Shaping a nanobody against a periplasmic heavy metal sensor

The surface this nanobody covered was mostly helical, with exposed leucine, methionine and alanine side chains among arginines and lysines, bordered by the start of the chain and a glycine-rich tail. It belonged to our target, a periplasmic heavy metal sensor from Acidobacteriaceae. Nothing here was measured: structures and binding effects alike were computed.

The target sequence: MGRWWDNPEVAKDLNLGNDQKQKMDDIFQQSRLKLIDLHASLQKEEAILDPLISADAPDEGKILAQIDKVAQARAELEKANARMLLSVRQVLTPDQWTKLKAARAERMAAGGPGHGGPEGPE

The starting nanobody: QVQLQESGGGLVQAGGSLRLSCAASGFPIGFYNAGWYRQAPGKEREFVAAIPDETNAIYADSVKGRFTISRDNAKNTVYLQMNSLKPEDTAVYYCAAHDPLNDPNEFYWGQGTQVTVSS

Numbering is sequential along each chain, with no antibody scheme. At the outset, the binder's first loop, CDR1, lay against target A82 and L85, its framework and CDR2 surrounded target M108, and CDR3 reached target W4 and R104. Each round edited the best design so far, the parent sequence.

In round one, the F107D variant was predicted to bind about as well as the parent sequence. The phenylalanine had rested against target M108, G112 and P113, whereas aspartate only grazed P113 and H115. Binder H98 picked up contact with target M108, perhaps offsetting the lost ring. The edit was not kept.

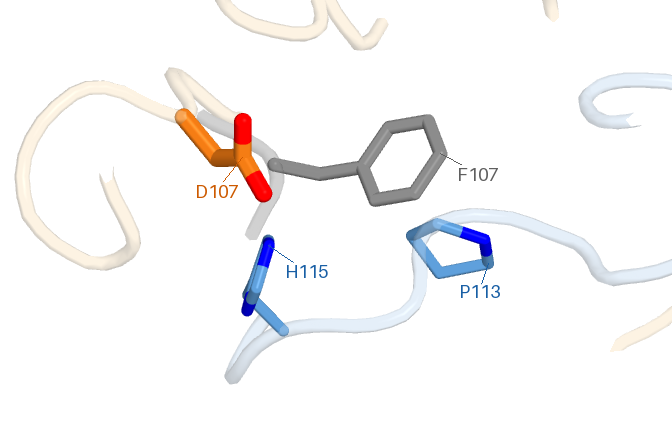
F107D near target P113 and H115, with the old binder laid onto the new pose, the old side chain gray, the new one orange and target residues blue. Here and below, any dashes link polar atoms that lie close in one sampled model; the discussion ignores those that don't recur across predictions.

Round two put a flag on H98L with N102G: a possible gain in predicted affinity. Leucine gave up histidine's hydrogen bond to target R104 but stayed against that residue, whose long stem can suit a nonpolar neighbor. Glycine shed asparagine's hydrogen bonds to target R3 and R104. These contacts did not explain the gain, and neither edit could claim it alone. Both entered the parent sequence.

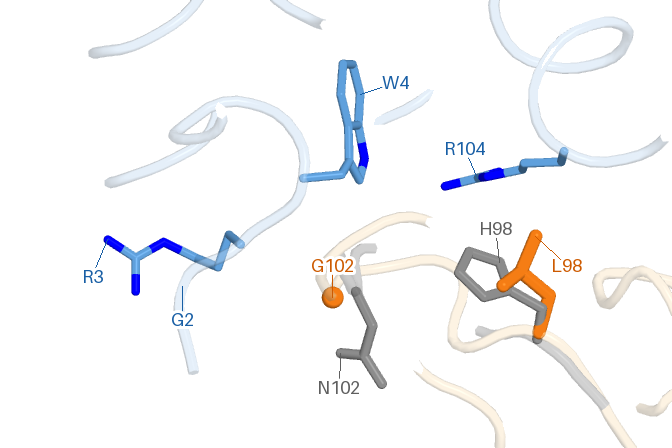
H98L and N102G with target G2, R3, W4 and R104.

In round three, G26R with G35Y basically pushed predicted binding downward. Position 26 lost its backbone hydrogen bond to target N81 and placed a positive charge near target R74. The tyrosine reached target R104, A105 and M108, but the binder shifted and its Y37 lost a hydrogen bond to that methionine's backbone. Repulsion or crowding may have been responsible. Both edits were dropped.

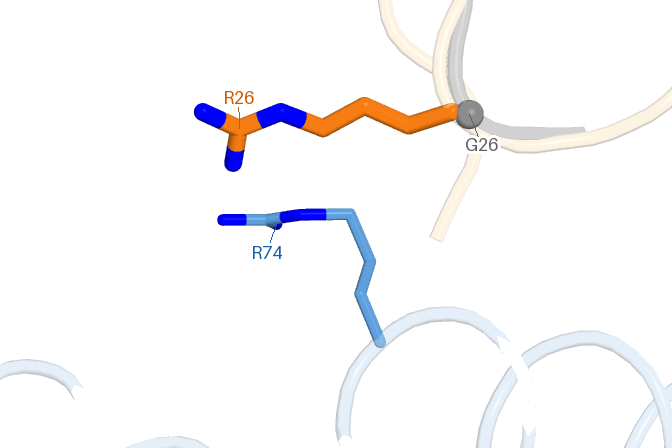
G26R near target R74, with the old binder laid onto the new pose.

Grafting E106Y onto the parent sequence in round four left its modelled grip about the same. Glutamate had touched target M1, while tyrosine found no lasting partner, suggesting that this side chain contributed little. The glutamate stayed.

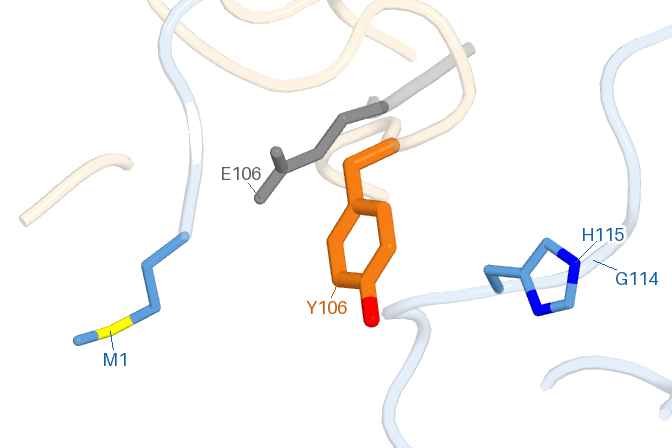
E106Y with target M1, G114 and H115.

Round five's variant, P100K with G102D, was expected to bind less tightly than the parent sequence. The proline had leaned on target L85, with backbone hydrogen bonds to target W4 and R104. The variant could not be placed reliably, so its contacts were unknown. New charges may have been unwelcome beside this partly nonpolar patch, and neither was retained.

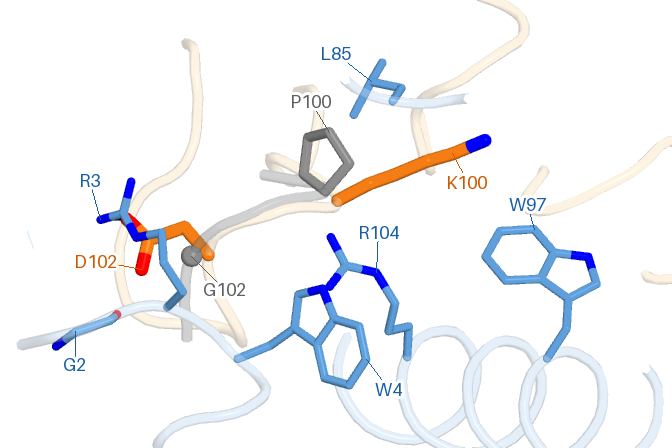
P100K and G102D with target residues including W4, L85, W97 and R104.

The flag on F27Y with A96K, in round six, read: possibly no change in predicted affinity. Both positions had made only glancing contact. Now tyrosine met target N81, and lysine lay along target M108 and hydrogen-bonded to its backbone. But binder F47 and I58 lost contact with target M108 and A109, respectively, so gains and losses may have cancelled. The parent sequence stood.

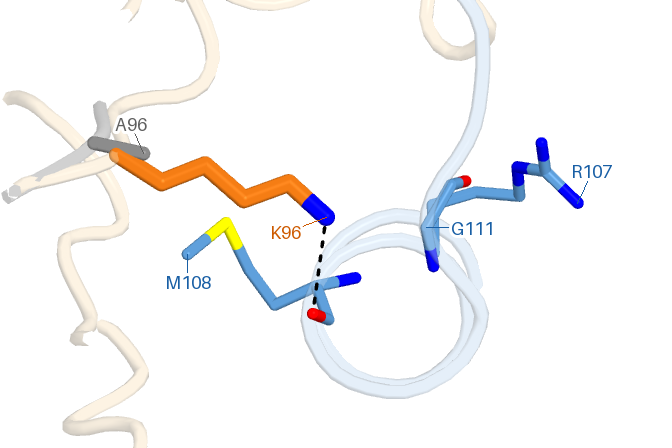
A96K with target R107, M108 and G111.

Round seven's F27N and L101W basically moved predicted binding nowhere. Tryptophan kept leucine's backbone hydrogen bond to target W4 and the same nonpolar target neighbors, W5, F28, M84, L85 and V88. That patch apparently tolerated extra bulk. Asparagine, like the phenylalanine before it, hardly reached the target. Neither edit went forward.

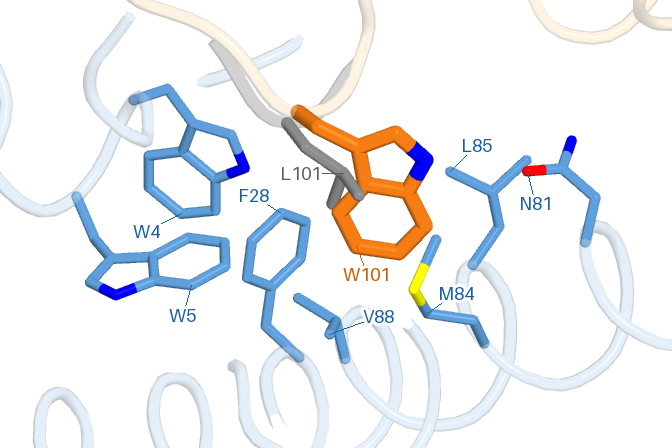
L101W among target residues including W4, W5, F28, M84, L85 and V88.

Adding A50H in round eight left the computed grip essentially unchanged. Alanine had touched target M108, and histidine reached target A105 as well. Meanwhile binder P52 lost that same alanine and binder I58 lost target A109, so the larger side chain seemed merely to redistribute contact. It was set aside.

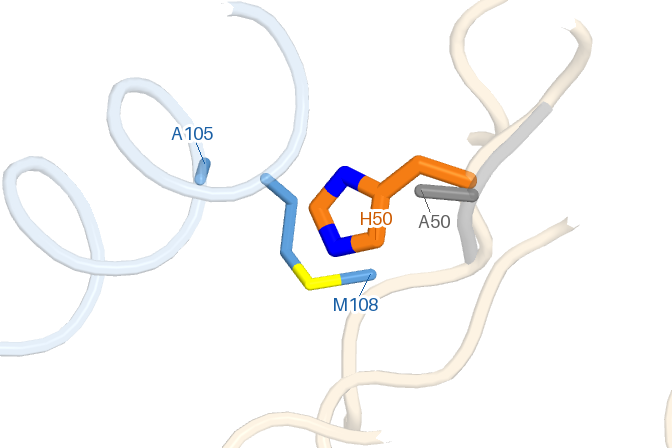
A50H with target A105 and M108.

In round nine, the G102A variant was predicted to bind more tightly than the parent sequence. Alanine, like glycine, only brushed the target, but neighboring binder D103 gained contact with target W4 and N7. Alanine restricts a backbone more than glycine does, so the benefit may have come from settling the loop in this particular arrangement. The edit was carried forward.

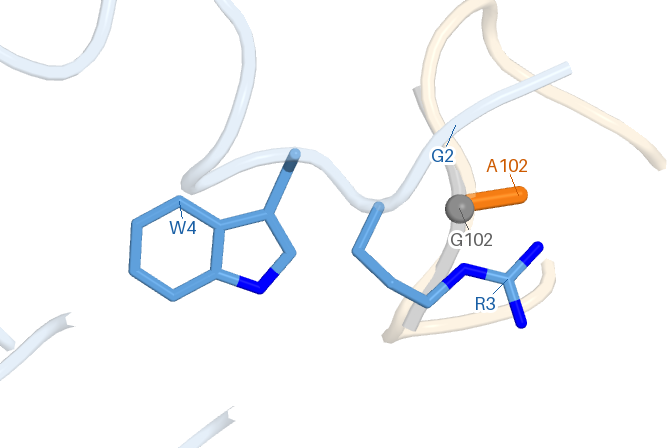
G102A with target G2, R3 and W4.

Round ten flagged P28S with D103M for a possible loss of predicted affinity. Serine gave up proline's contact with target A82. Methionine preserved the backbone hydrogen bond to target G2, but could replace neither aspartate's salt bridge to target R107 nor its hydrogen bond to target N7. Either edit could have been costly, and both were discarded.

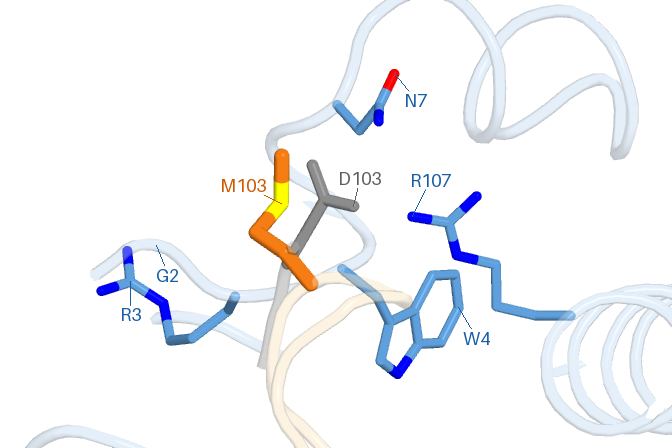
D103M with target G2, R3, W4, N7 and R107.

In round eleven, P100I basically sent modelled binding downward. Isoleucine kept proline's contacts with target W4 and L85 and added target W97 and R104, while binder L101 lost touch with target F28. The branched side chain may have disturbed its neighbor, though the contacts gave no clear explanation. The parent sequence kept its proline.

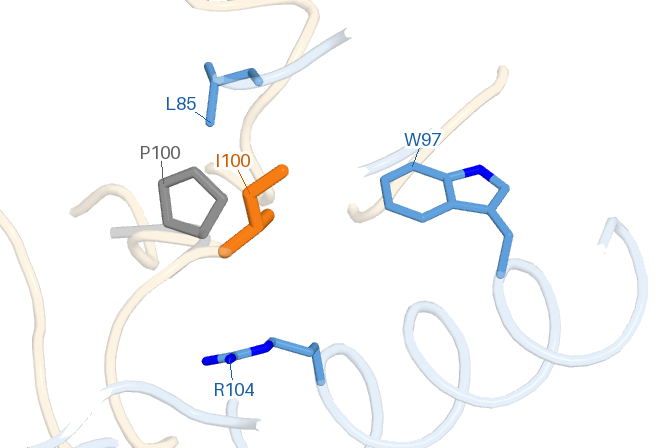
P100I with target L85, W97 and R104.

Grafting D99L onto the parent sequence in round twelve loosened its predicted grip. The backbone hydrogen bond to target R104 survived, but the leucine side chain found no target surface to cover. Despite some new contacts elsewhere in CDR3, binder P28 and Y32 came away from target A82 and L85, which may have tipped the balance. The edit was not adopted.

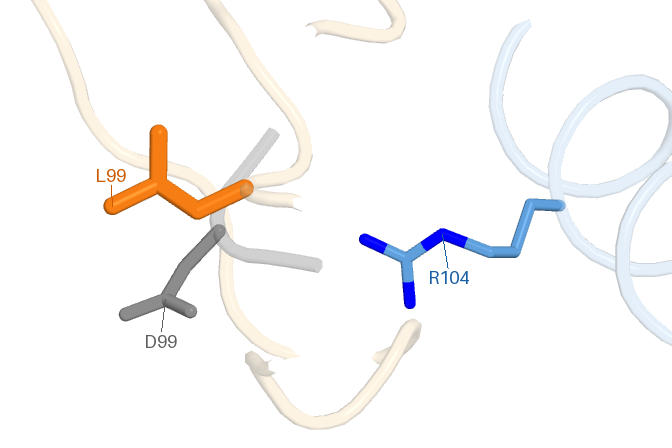
D99L with target R104.

Round thirteen's N105G variant was expected to hold the target less tightly than the parent sequence. Asparagine had rested against target R107, and glycine made no steady contact. Losing that support, perhaps along with added loop flexibility, was a plausible cause. The asparagine remained.

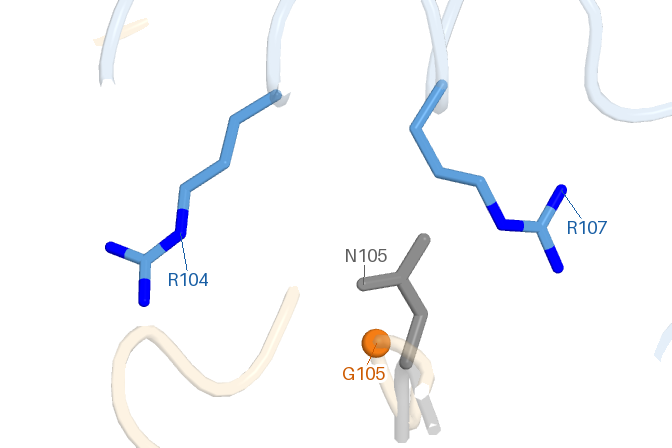
N105G with target R104 and R107.

The flag on N33V with P100I, in round fourteen, was a possible gain in computed affinity. Valine sat against target R104, A105 and M108, which asparagine had only skimmed. The binder shifted, and isoleucine traded proline's contacts with target W4 and L85 for target W97, L100, K101 and R104. Binder F27 also settled onto target E78, A82 and L85. Since P100I alone had fared worse on the same parent sequence, valine appeared decisive, either by itself or by helping isoleucine find a better seat. Both edits were kept.

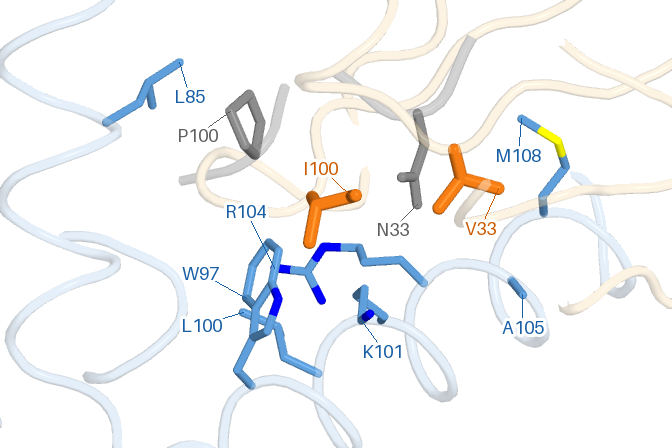
N33V and P100I with target L85, W97, L100, K101, R104, A105 and M108.

In round fifteen, F27Y with L101V basically drove predicted binding down. Tyrosine gained a hydrogen bond to the backbone of target A82 but lost phenylalanine's contact with target L85. The shorter valine kept target L85 and W97, while touching V88 in place of R89. Poorer coverage of this helix was a possible cause, though the two effects could not be separated. Neither edit was retained.

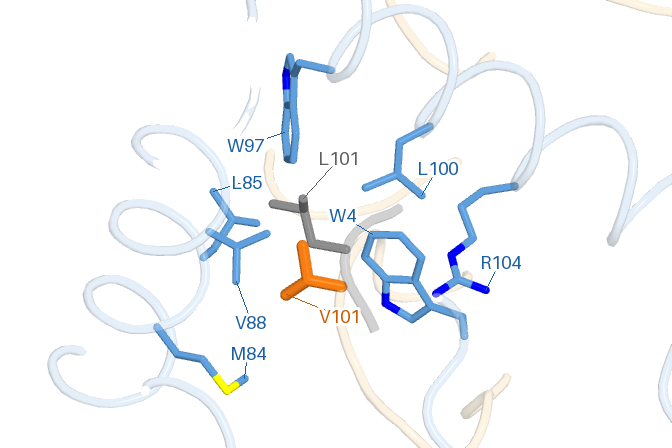
L101V with target residues including W4, L85, V88 and W97.

Grafting D99L and A102G onto the parent sequence in round sixteen improved its modelled grip. Leucine exchanged aspartate's backbone hydrogen bond to target R104 for nonpolar contact with target L85, while glycine kept alanine's backbone bond to that arginine. Earlier, D99L alone had lost ground and alanine had beaten glycine. The shifted binder, a more flexible loop, or both may now have let leucine reach a partner. The pair joined the parent sequence.

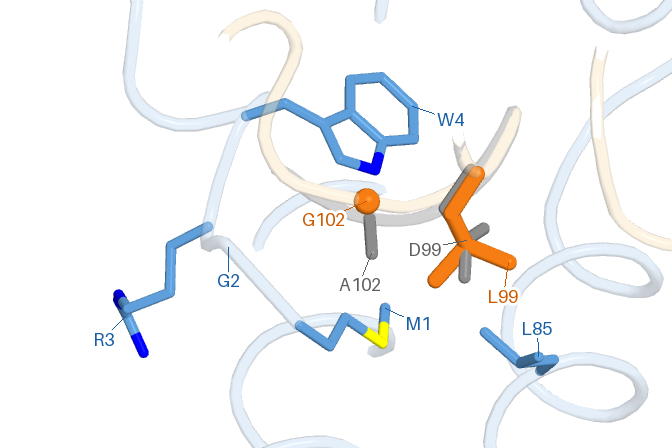
D99L and A102G with target M1, G2, R3, W4 and L85.

Round seventeen's variant, L99H with G102L, was predicted to bind far less tightly than the parent sequence. Histidine kept position 99 against target L85, and the new leucine reached both L85 and target M1, while binder F27 lost target E78 and A82. A more polar residue on a nonpolar patch, or crowding where glycine had been, might explain the large drop. Both edits were rejected.

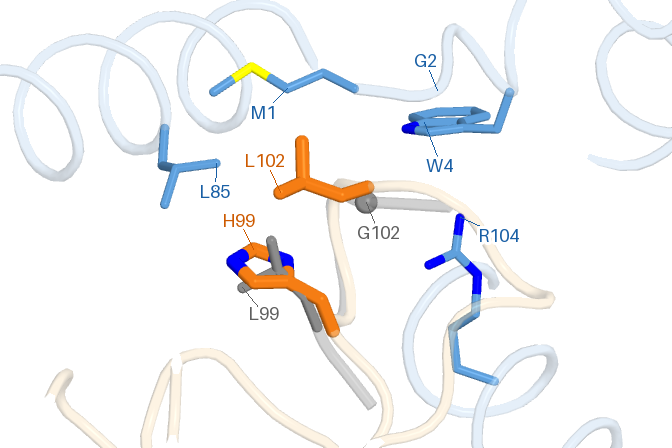
L99H and G102L with target M1, G2, W4, L85 and R104.

Round eighteen flagged V33Y with I100D for a possible large loss of predicted affinity. Valine had fitted against target R104, A105 and M108, and isoleucine against target W97, L100 and K101. No dependable arrangement emerged for the variant. Tyrosine may have been too bulky, or aspartate too costly to bury, but neither idea could be checked against contacts. The parent sequence stood.

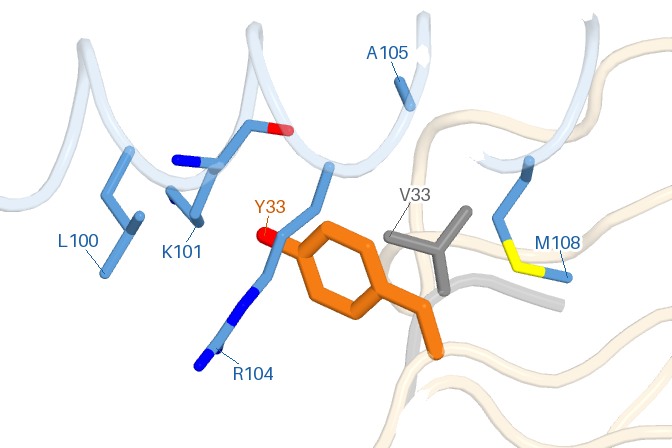
V33Y with target L100, K101, R104, A105 and M108.

The best design overall came from round sixteen. It carried N33V, H98L, D99L, P100I and N102G, had a confidently modelled interface, and was predicted to bind far better than the start.

Its sequence: QVQLQESGGGLVQAGGSLRLSCAASGFPIGFYVAGWYRQAPGKEREFVAAIPDETNAIYADSVKGRFTISRDNAKNTVYLQMNSLKPEDTAVYYCAALLILGDPNEFYWGQGTQVTVSS

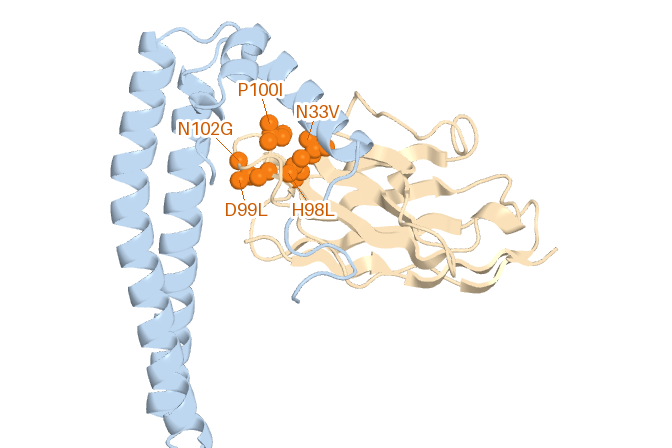
The whole final complex, with the target pale blue, the binder pale orange and side chains that differ from the start as orange spheres.

So what did this target want? The predictions favored nonpolar coverage of its helices. Binder F27, F31, L99 and L101 gathered around target L85, and binder I100 met target W97 and L100. A compact valine at binder position 33 covered target R104, A105 and M108, with binder L98 alongside that arginine and binder Y37, F47 and A50 around the methionine. Polar contacts framed these patches: the CDR3 backbone bonded to target W4 and R104, binder N105 to target R107, and binder D53 paired with target K101.

The predictions also favored a small residue at binder position 102, with the choice of glycine or alanine depending on context. Likewise, binder L99 and I100 advanced only in combinations, and each lost ground when tried alone. Extra bulk at binder position 50 brought nothing, and stripping the side chain from 105 was unfavorable. The other warnings came from paired edits and were less certain: avoid charge at binder position 100, large side chains at 33, 35 or 102, and a positive charge facing target R74.